User: A tryptophan sits among charged side chains at the site on this target, a Sel1 repeat family protein from Magnetococcales. How do replacements in a 63-residue minibinder fare against it?

Target: MKLRSLLLLAVLSFSAATEAGEAEHLRAQAEQGSRQAQFRLGELYFEGKEVAIDYAQALYWWRKAAEQNDPRAQNGVGTLYDHGKGVKKDYREAARWFRLAANQGHLMARRNLGWMHEKGQGFPVDRIKAYKWQMLAQMSRHPLAQPTLPLPCPLCDKLAKKMRPDEIAQARELALRWQPEDLEE

Starting binder: MTKEEEDNKERAEDILAELEVARELGDKEKIKIDPRDREPYKILRKRAKKDPEIAELLKEHLE

Backbone model:
């Protein structure tokens, strides 16, 4: 067999493997415990890329990554519970996952918690906690900003329209003093 | 209009307000679309077809 024939066969084999899709490659890595692959595979099932949308599969893979402390996956699992996609809707379970991500500084998880407290989803309506989480989300977005400089926070401003000045001051104090909470217990 | 549709519209306005802050601050880092915002994002993309300022905000600060 000539060298050119071996090279052509190698090129065709590489092209065929590439066309098999990233989902199969990611599944193998995810099954081996790769947190990044587990997160990415969950994304593929959630978005319906290369595979049909399958929220139960998205939950399965994101939960594995979330149990390995991936804040992106924790936020994803929380979203599935929040909307009842692939699992029965459960605001308390959604909030539990969002808090795990929020404790790691995840911007969108903090914003999602703020929304839940504002709308009373899994909690009584609590605008002080809602404001706190939206302010913390803004701090996640600008981690180098000085705490003494005002950051624009349009979601805080929306909430403030329904709050007394003392409630706003309390919410700001809670955000400025905030430290990660133990939410597992 | 259902409660879910009302919530998605409100959340789309929240996203838009935050994108306007990103522009005002000169934030160069794009915001990744959150799984919870999939439907609100569709609302914003539909509005962007009629509003060039929204279209530019999405281009500058999302994805």
């Amino acid at each position: 067999m000539k060298l050119r024939s071996l090279l052509l066969l190698a090129v065709l084999s590489f092209s065929a493997a590439t066309e098999a899709g990233e989902a199969e490659h990611l599944r193998a890595q995810a099954e081996q415990g790769s947190r990044q692959a587990q997160f990415r595979l969950g994304e593929l099932y959630f978005e319906g890329k290369e595979v049909a949308i399958d929220y139960a599969q998205a939950l399965y893979w994101w939960r594995k990554a979330a149990e390995q402390n991936d804040p992106r996956a924790q936020n994803g699992v929380g979203t599935l519970y929040d909307h009842g996609k692939g699992v029965k809707k459960d605001y308390r379970e959604a909030a539990r996952w969002f808090r795990l991500a929020a404790n790691q500084g995840h911007l969108m998880a903090r914003r999602n918690l703020g929304w839940m407290h504002e709308k009373g989803q899994g909690f009584p309506v609590d605008r002080i906690k809602a404001y706190k989480w939206q302010m913390l989300a803004q701090m996640s977005r600008h981690p180098l900003a000085q705490p003494t400089l005002p950051l624009p926070c349009p979601l805080c401003d929306k909430l403030a329209k329904k709050m007394r000045p003392d409630e706003i001051a309390q919410a700001r104090e809670l955000a400025l003093r905030w430290q990660p909470e133990d939410l597992e217990e | 209009m259902t409660k879910e549709e009302e919530d998605n519209k409100e959340r789309a306005e929240d996203i838009l307000a935050e994108l306007e802050v990103a522009r005002e601050l000169g934030d160069k880092e794009k915001i990744k679309i959150d799984p919870r915002d999939r439907e609100p994002y569709k609302i914003l993309r539909k509005r962007a077809k009629k509003d060039p300022e929204i279209a530019e905000l999405l281009k500058e600060h999302l994805e």

Reply: All structures and binding changes here come from a model's predictions, not from measurements. Each candidate is compared with the template, the best binder so far.

User: Binder R11, in the first helix, hydrogen-bonds to target N112. Would R to M at position 11 disrupt binding?

Reply: No, predicted binding looks undisturbed, and the template stays. M11 rests on the target's tryptophan, W115, perhaps offsetting the lost bond.

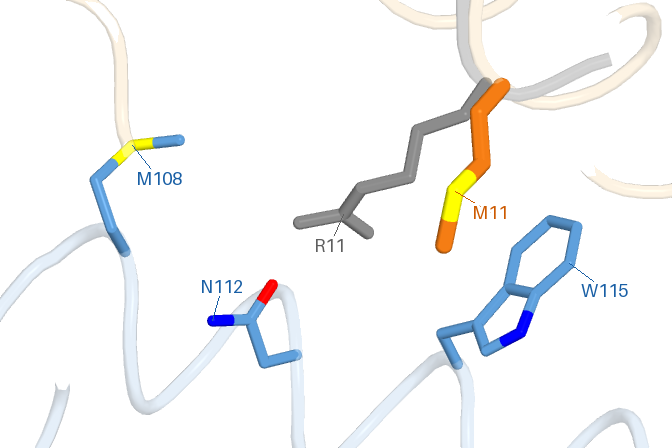
R to M at position 11 near target N112 and W115, with the old side chain gray, the new orange and the target blue. Throughout, dashed lines are the polar contacts of just the one model drawn; the text counts only contacts that most of the models share.

User: Nearby, A17 touches target P154. Would A to F at position 17 hurt the binder's grip?

Reply: Yes, the predicted grip weakens sharply, with no reliable pose. A ring probably cannot fit where the methyl group sits.

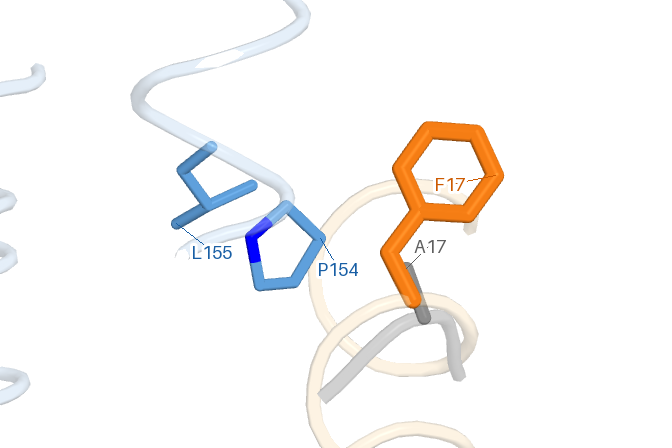
A to F at position 17, beside target P154 and L155.

User: Binder E18 forms a salt bridge with target R111, and loop residue I31 grazes target R141. Any penalty from E to R at position 18 with I to F at position 31?

Reply: Yes, a large predicted penalty, and no dependable placement. Arginine facing two target arginines may be repelled, though either replacement could be responsible.

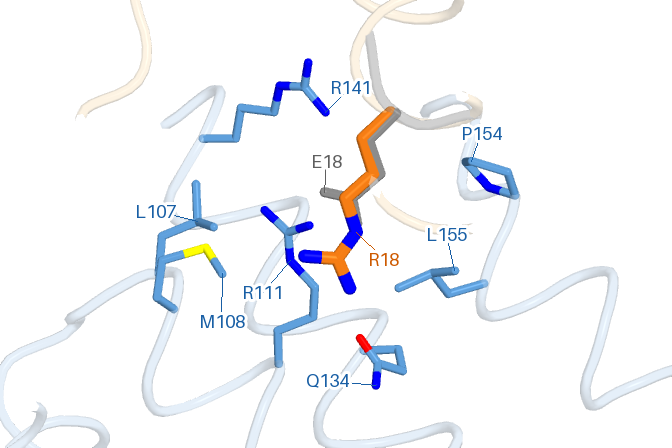
E to R at position 18, near target R111 and R141.

User: In the binder's loop, D34 hydrogen-bonds to target N75, and P35 nestles against target F46, W62 and T79. L19 and D37 touch little or nothing. Would L to M at position 19, D to N at positions 34 and 37, and P to A at position 35 disrupt binding?

Reply: Yes, predicted binding is badly disrupted. Of these four, only A35 holds a contact, with target F46. The loop seems to lose its seating.

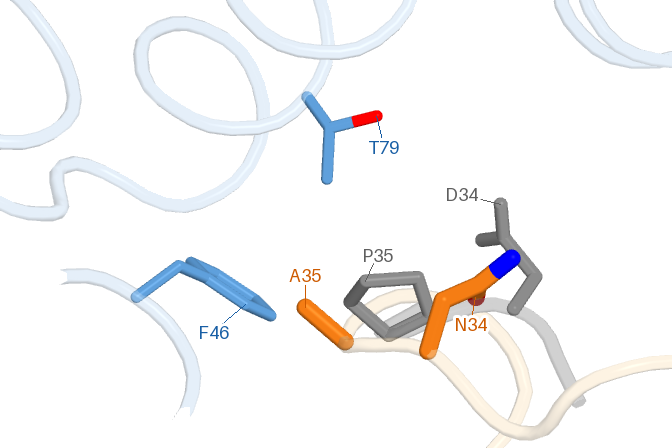
P to A at position 35 and D to N at position 34, with target F46 and T79.

User: Loop residue R36 pairs with target D82 and contacts T79, N112, W115 and Q121. Would R to K at position 36 hurt the grip?

Reply: No, it is expected to improve it, and this becomes the template. K36 keeps only target D82 and N112. Lysine may fit more easily, but the contacts don't explain the gain.

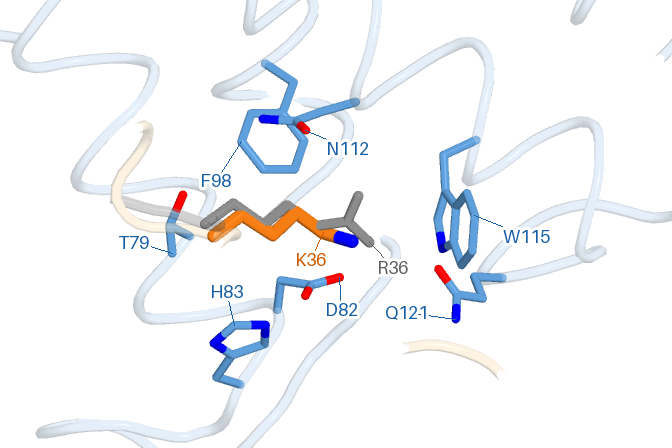
R to K at position 36, among target D82, N112 and W115.

User: Binder D7 lies against target W115. Any penalty from D to M at position 7?

Reply: None is predicted, and no bonus either, so the template stands. M7 also reaches target K119, apparently to little effect.

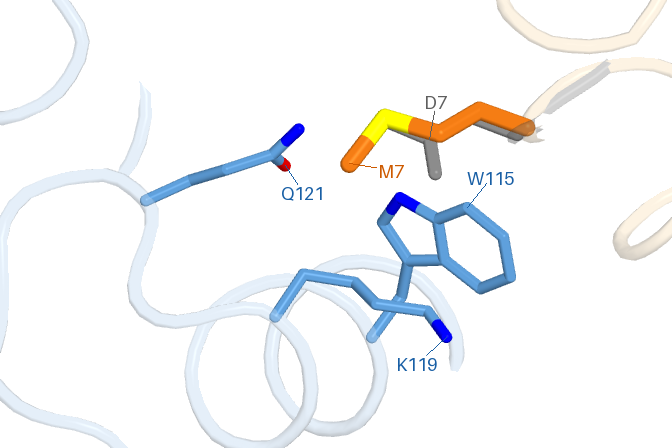
D to M at position 7, beside target W115 and K119.

User: Binder D14 pairs with target K158 and E18 with both arginines, while D34 and P35 meet target N75 and F46. Would D to K at position 14, E to W at position 18, D to Q at position 34 and P to L at position 35 disrupt binding?

Reply: Yes, severely: the model finds no convincing complex. Removing acids that face positive charges is a plausible cause.

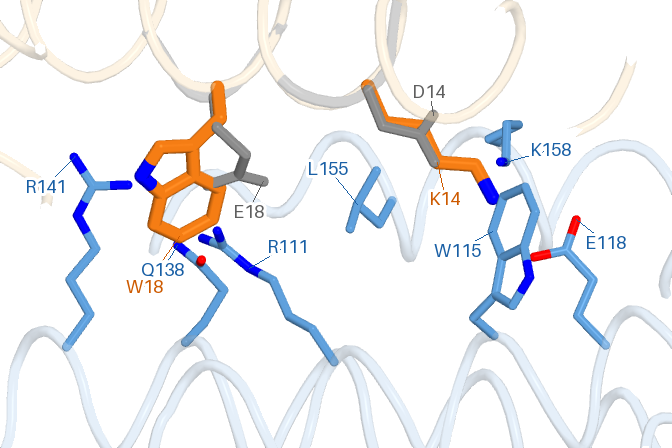
E to W at position 18 and D to K at position 14, near target R111, R141 and K158.

User: Binder L25 touches target P152. R38, in the second helix, lies on target F46 and hydrogen-bonds to its backbone. Would L to T at position 25 with R to F at position 38 hurt the grip?

Reply: No, the modelled grip improves, and both enter the template. T25 hardly reaches P152, while F38 meets target F46 and E47. Aromatic packing may help, though neither replacement appears alone.

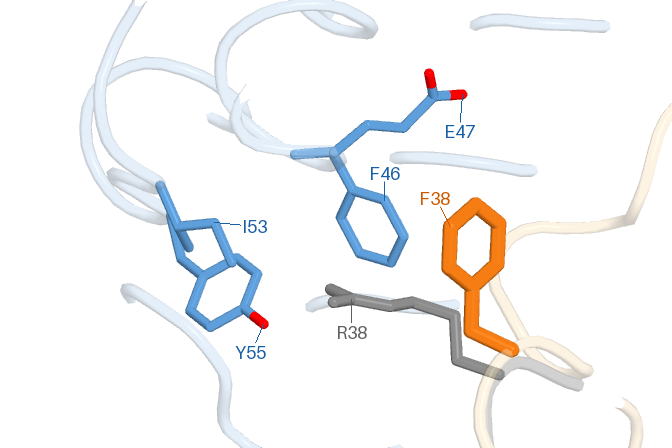
R to F at position 38, against target F46 and E47.

User: Binder A22 just brushes target R141. Any penalty from A to M at position 22?

Reply: None; it's a predicted bonus, and the template takes it. M22 still only brushes R141. Elsewhere, binder D34 gains target N112 and D37 gains R111, while D27 loses R141, so the benefit may be indirect.

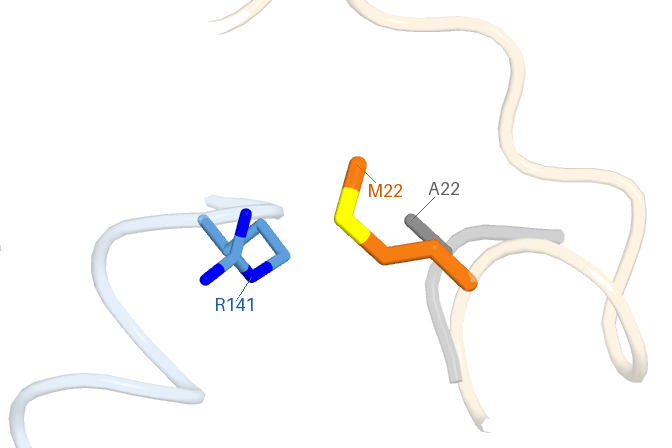
A to M at position 22, beside target R141.

User: Binder R11 now touches target W115 as well as N112. Would R to Q at position 11 disrupt binding?

Reply: Yes, the computed loss is large, leaving no trustworthy pose. Since methionine was tolerated on an earlier template, this spot may need a longer or greasier side chain than glutamine.

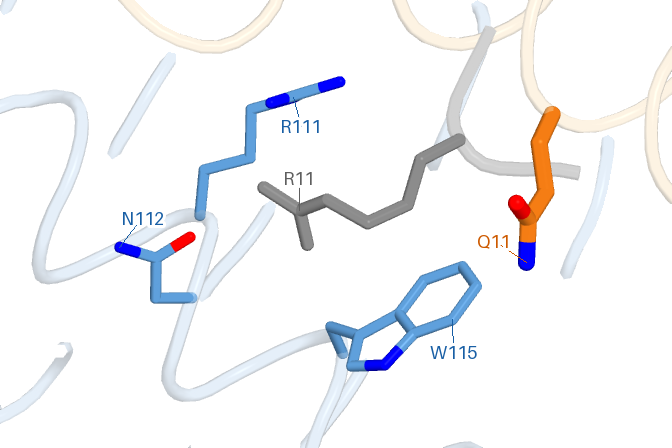
R to Q at position 11, near target R111, N112 and W115.

User: Binder E18 pairs with target R111, and V21 covers target P152 and P154. Would E to D at position 18 with V to A at position 21 hurt the grip?

Reply: No, predicted binding holds steady, and the template is unchanged. D18 bridges target R111 and R141, and A21 keeps P154. Charge seems to matter more than length at 18.

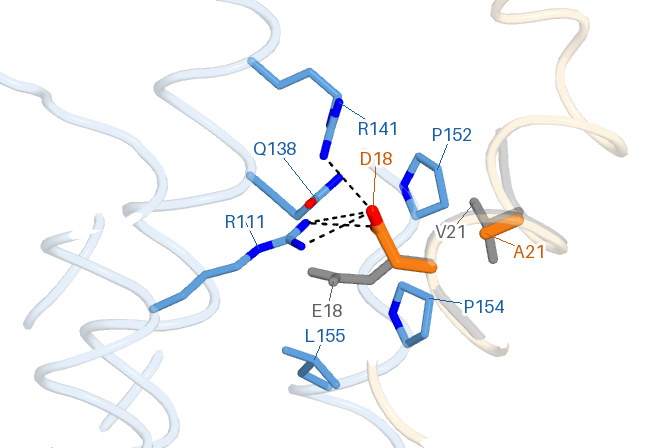
E to D at position 18 and V to A at position 21, with target R111, R141 and P154.

User: Binder E10 lies on target W115 and pairs with K119 and K158. Any penalty from E to W at position 10?

Reply: Yes, a heavy one in the prediction, with no credible pose. Tryptophan cannot form those salt bridges and may crowd the site.

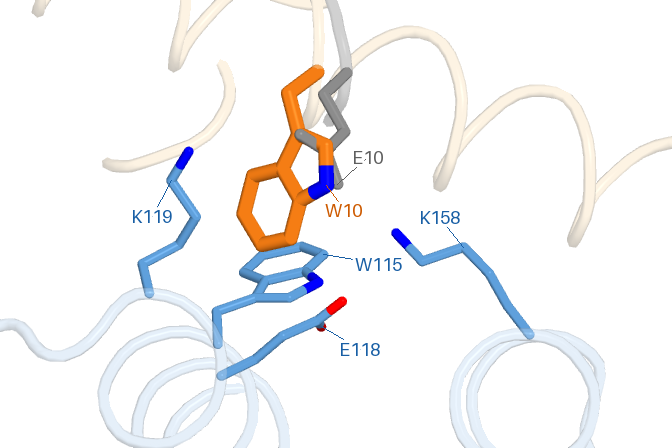
E to W at position 10, among target W115, K119 and K158.

User: Binder D7 and R11 touch target W115, D14 pairs with K158, and D34 bonds to N75 and N112. Would D to E at position 7, R to Y at position 11, D to P at position 14 and D to R at position 34 disrupt binding?

Reply: Yes, drastically, with no settled complex predicted. Proline could kink the first helix, but the four effects cannot be separated.

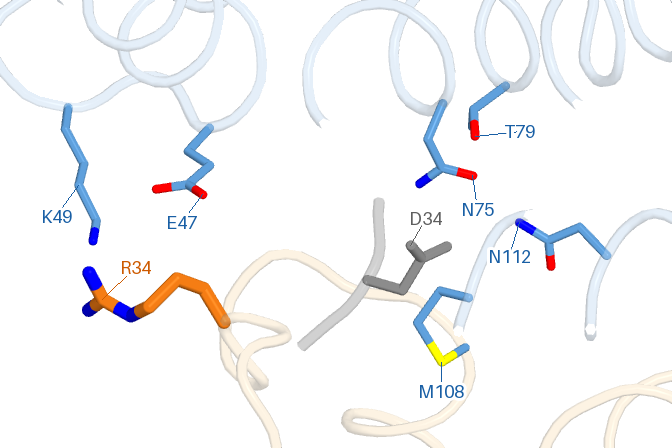
D to R at position 34, near target N75, M108 and N112.

User: Binder R11, D14, K36 and D37 engage target N112, K158, D82 and R111, respectively. Would R to F at position 11, D to Q at positions 14 and 37, and K to Y at position 36 hurt the grip?

Reply: Yes, the expected grip is far weaker, and the pose is uncertain. Removing several salt bridges together is probably too costly.

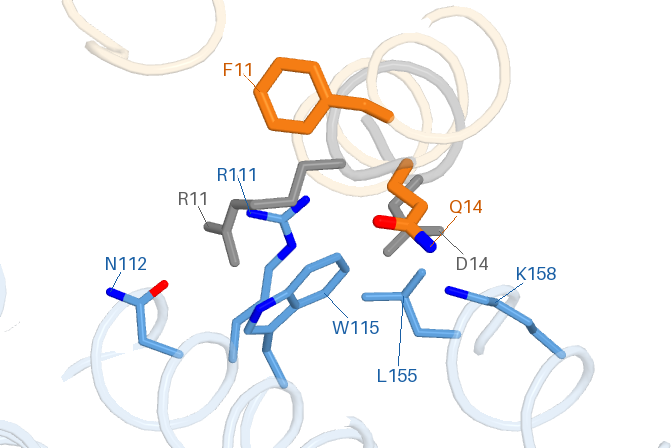
D to Q at position 14 and R to F at position 11, near target W115 and K158.

User: Binder D14 touches target L155 besides K158, and M22 skims R141. Any penalty from D to L at position 14 with M to I at position 22?

Reply: Yes, a steep modelled penalty. L14 contacts target W115, L155 and K158, and I22 still skims R141. Packing apparently cannot replace the salt bridge, though isoleucine may share the blame.

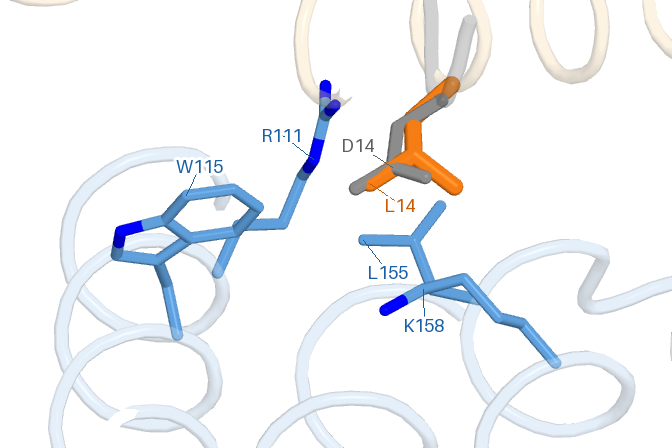
D to L at position 14, among target W115, L155 and K158.

User: Binder F38 rests on target F46 and E47. Would F to Y at position 38 disrupt binding?

Reply: Yes, predicted binding falls a long way. Y38 lands on target H142 instead, suggesting that the added hydroxyl suits the original spot poorly and the binder shifts.

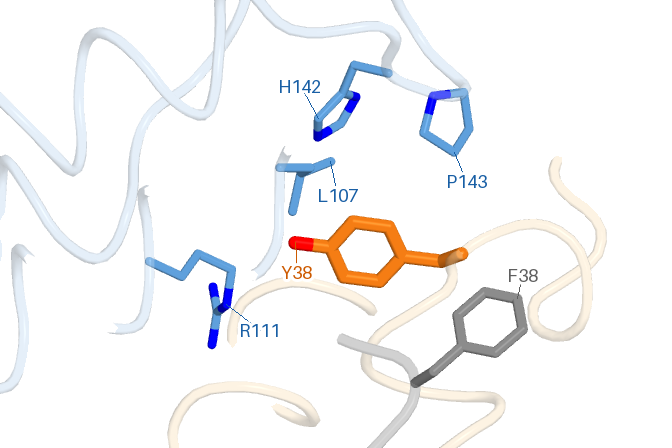
F to Y at position 38, with target R111 and H142.

User: Binder D7 touches target W115, I15 grazes R111, and K50 and H61 make no lasting contact. Would D to L at position 7, I to N at position 15, K to E at position 50 and H to F at position 61 hurt the grip?

Reply: No, the computed grip improves, and all four join the template. L7 covers target W115 and K119, N15 hydrogen-bonds to R111, and binder E18 trades R111 for Q138 and R141. E50 and F61 stay clear of the target. No single replacement can take the credit.

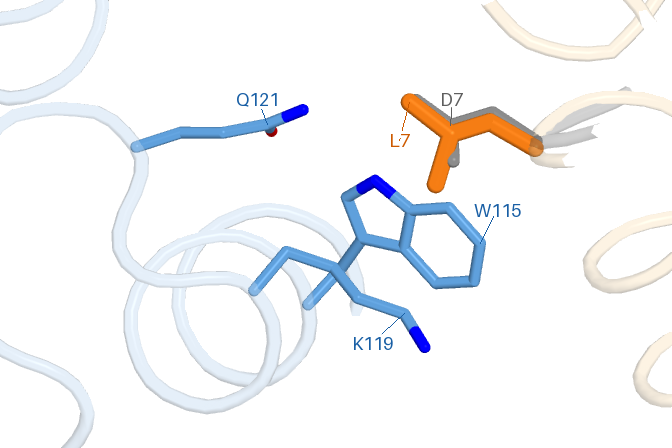
D to L at position 7, against target W115 and K119.

User: Binder E10 pairs with target K119 and K158, and D14 shares K158. Any penalty from E to T at position 10 with D to L at position 14?

Reply: Yes, a severe predicted penalty, without a reliable pose. Both lysines lose their acidic partners, which likely explains it.

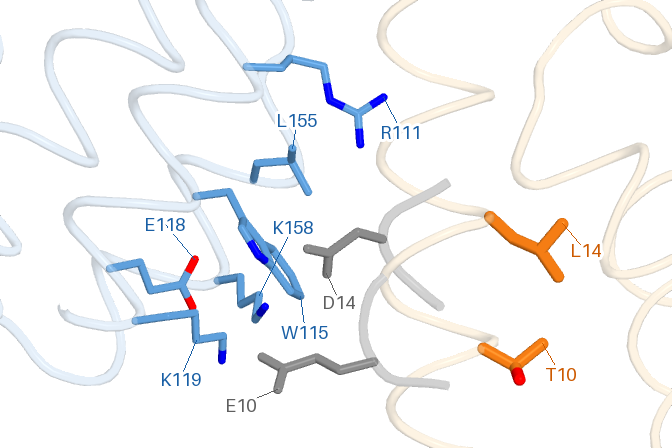
E to T at position 10 and D to L at position 14, near target K119 and K158.

User: Which binder comes out best?

Reply: The template carrying L7, N15, M22, T25, K36, F38, E50 and F61. Its interface is confidently modelled, and it is predicted to bind far better than the start.

Final binder: MTKEEELNKERAEDNLAELEVMRETGDKEKIKIDPKDFEPYKILRKRAKEDPEIAELLKEFLE

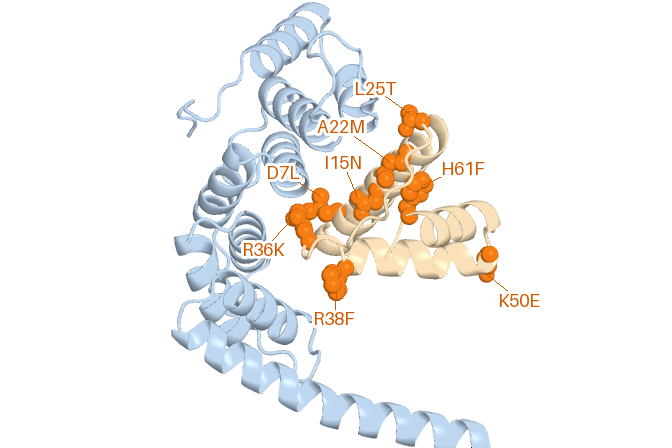
The final complex, target pale blue and binder pale orange, with changed side chains as orange spheres.

User: What does this target want from a binder?

Reply: The predictions favor acids at binder positions 10 and 14, facing target K119 and K158, and at 18, near target R111 and R141. Around target W115, they accept leucine, methionine or aspartate at 7, and arginine or methionine at 11. They favor a small residue at 17 against target P154, and methionine over alanine at 22.

Beyond the first helix, they favor lysine at 36 for target D82 and phenylalanine at 38 for target F46. D34 and P35 look worth keeping, though they only change in groups. The predictions argue against removing the first helix's three interface acids, and against bulk at 17, glutamine at 11 or tyrosine at 38.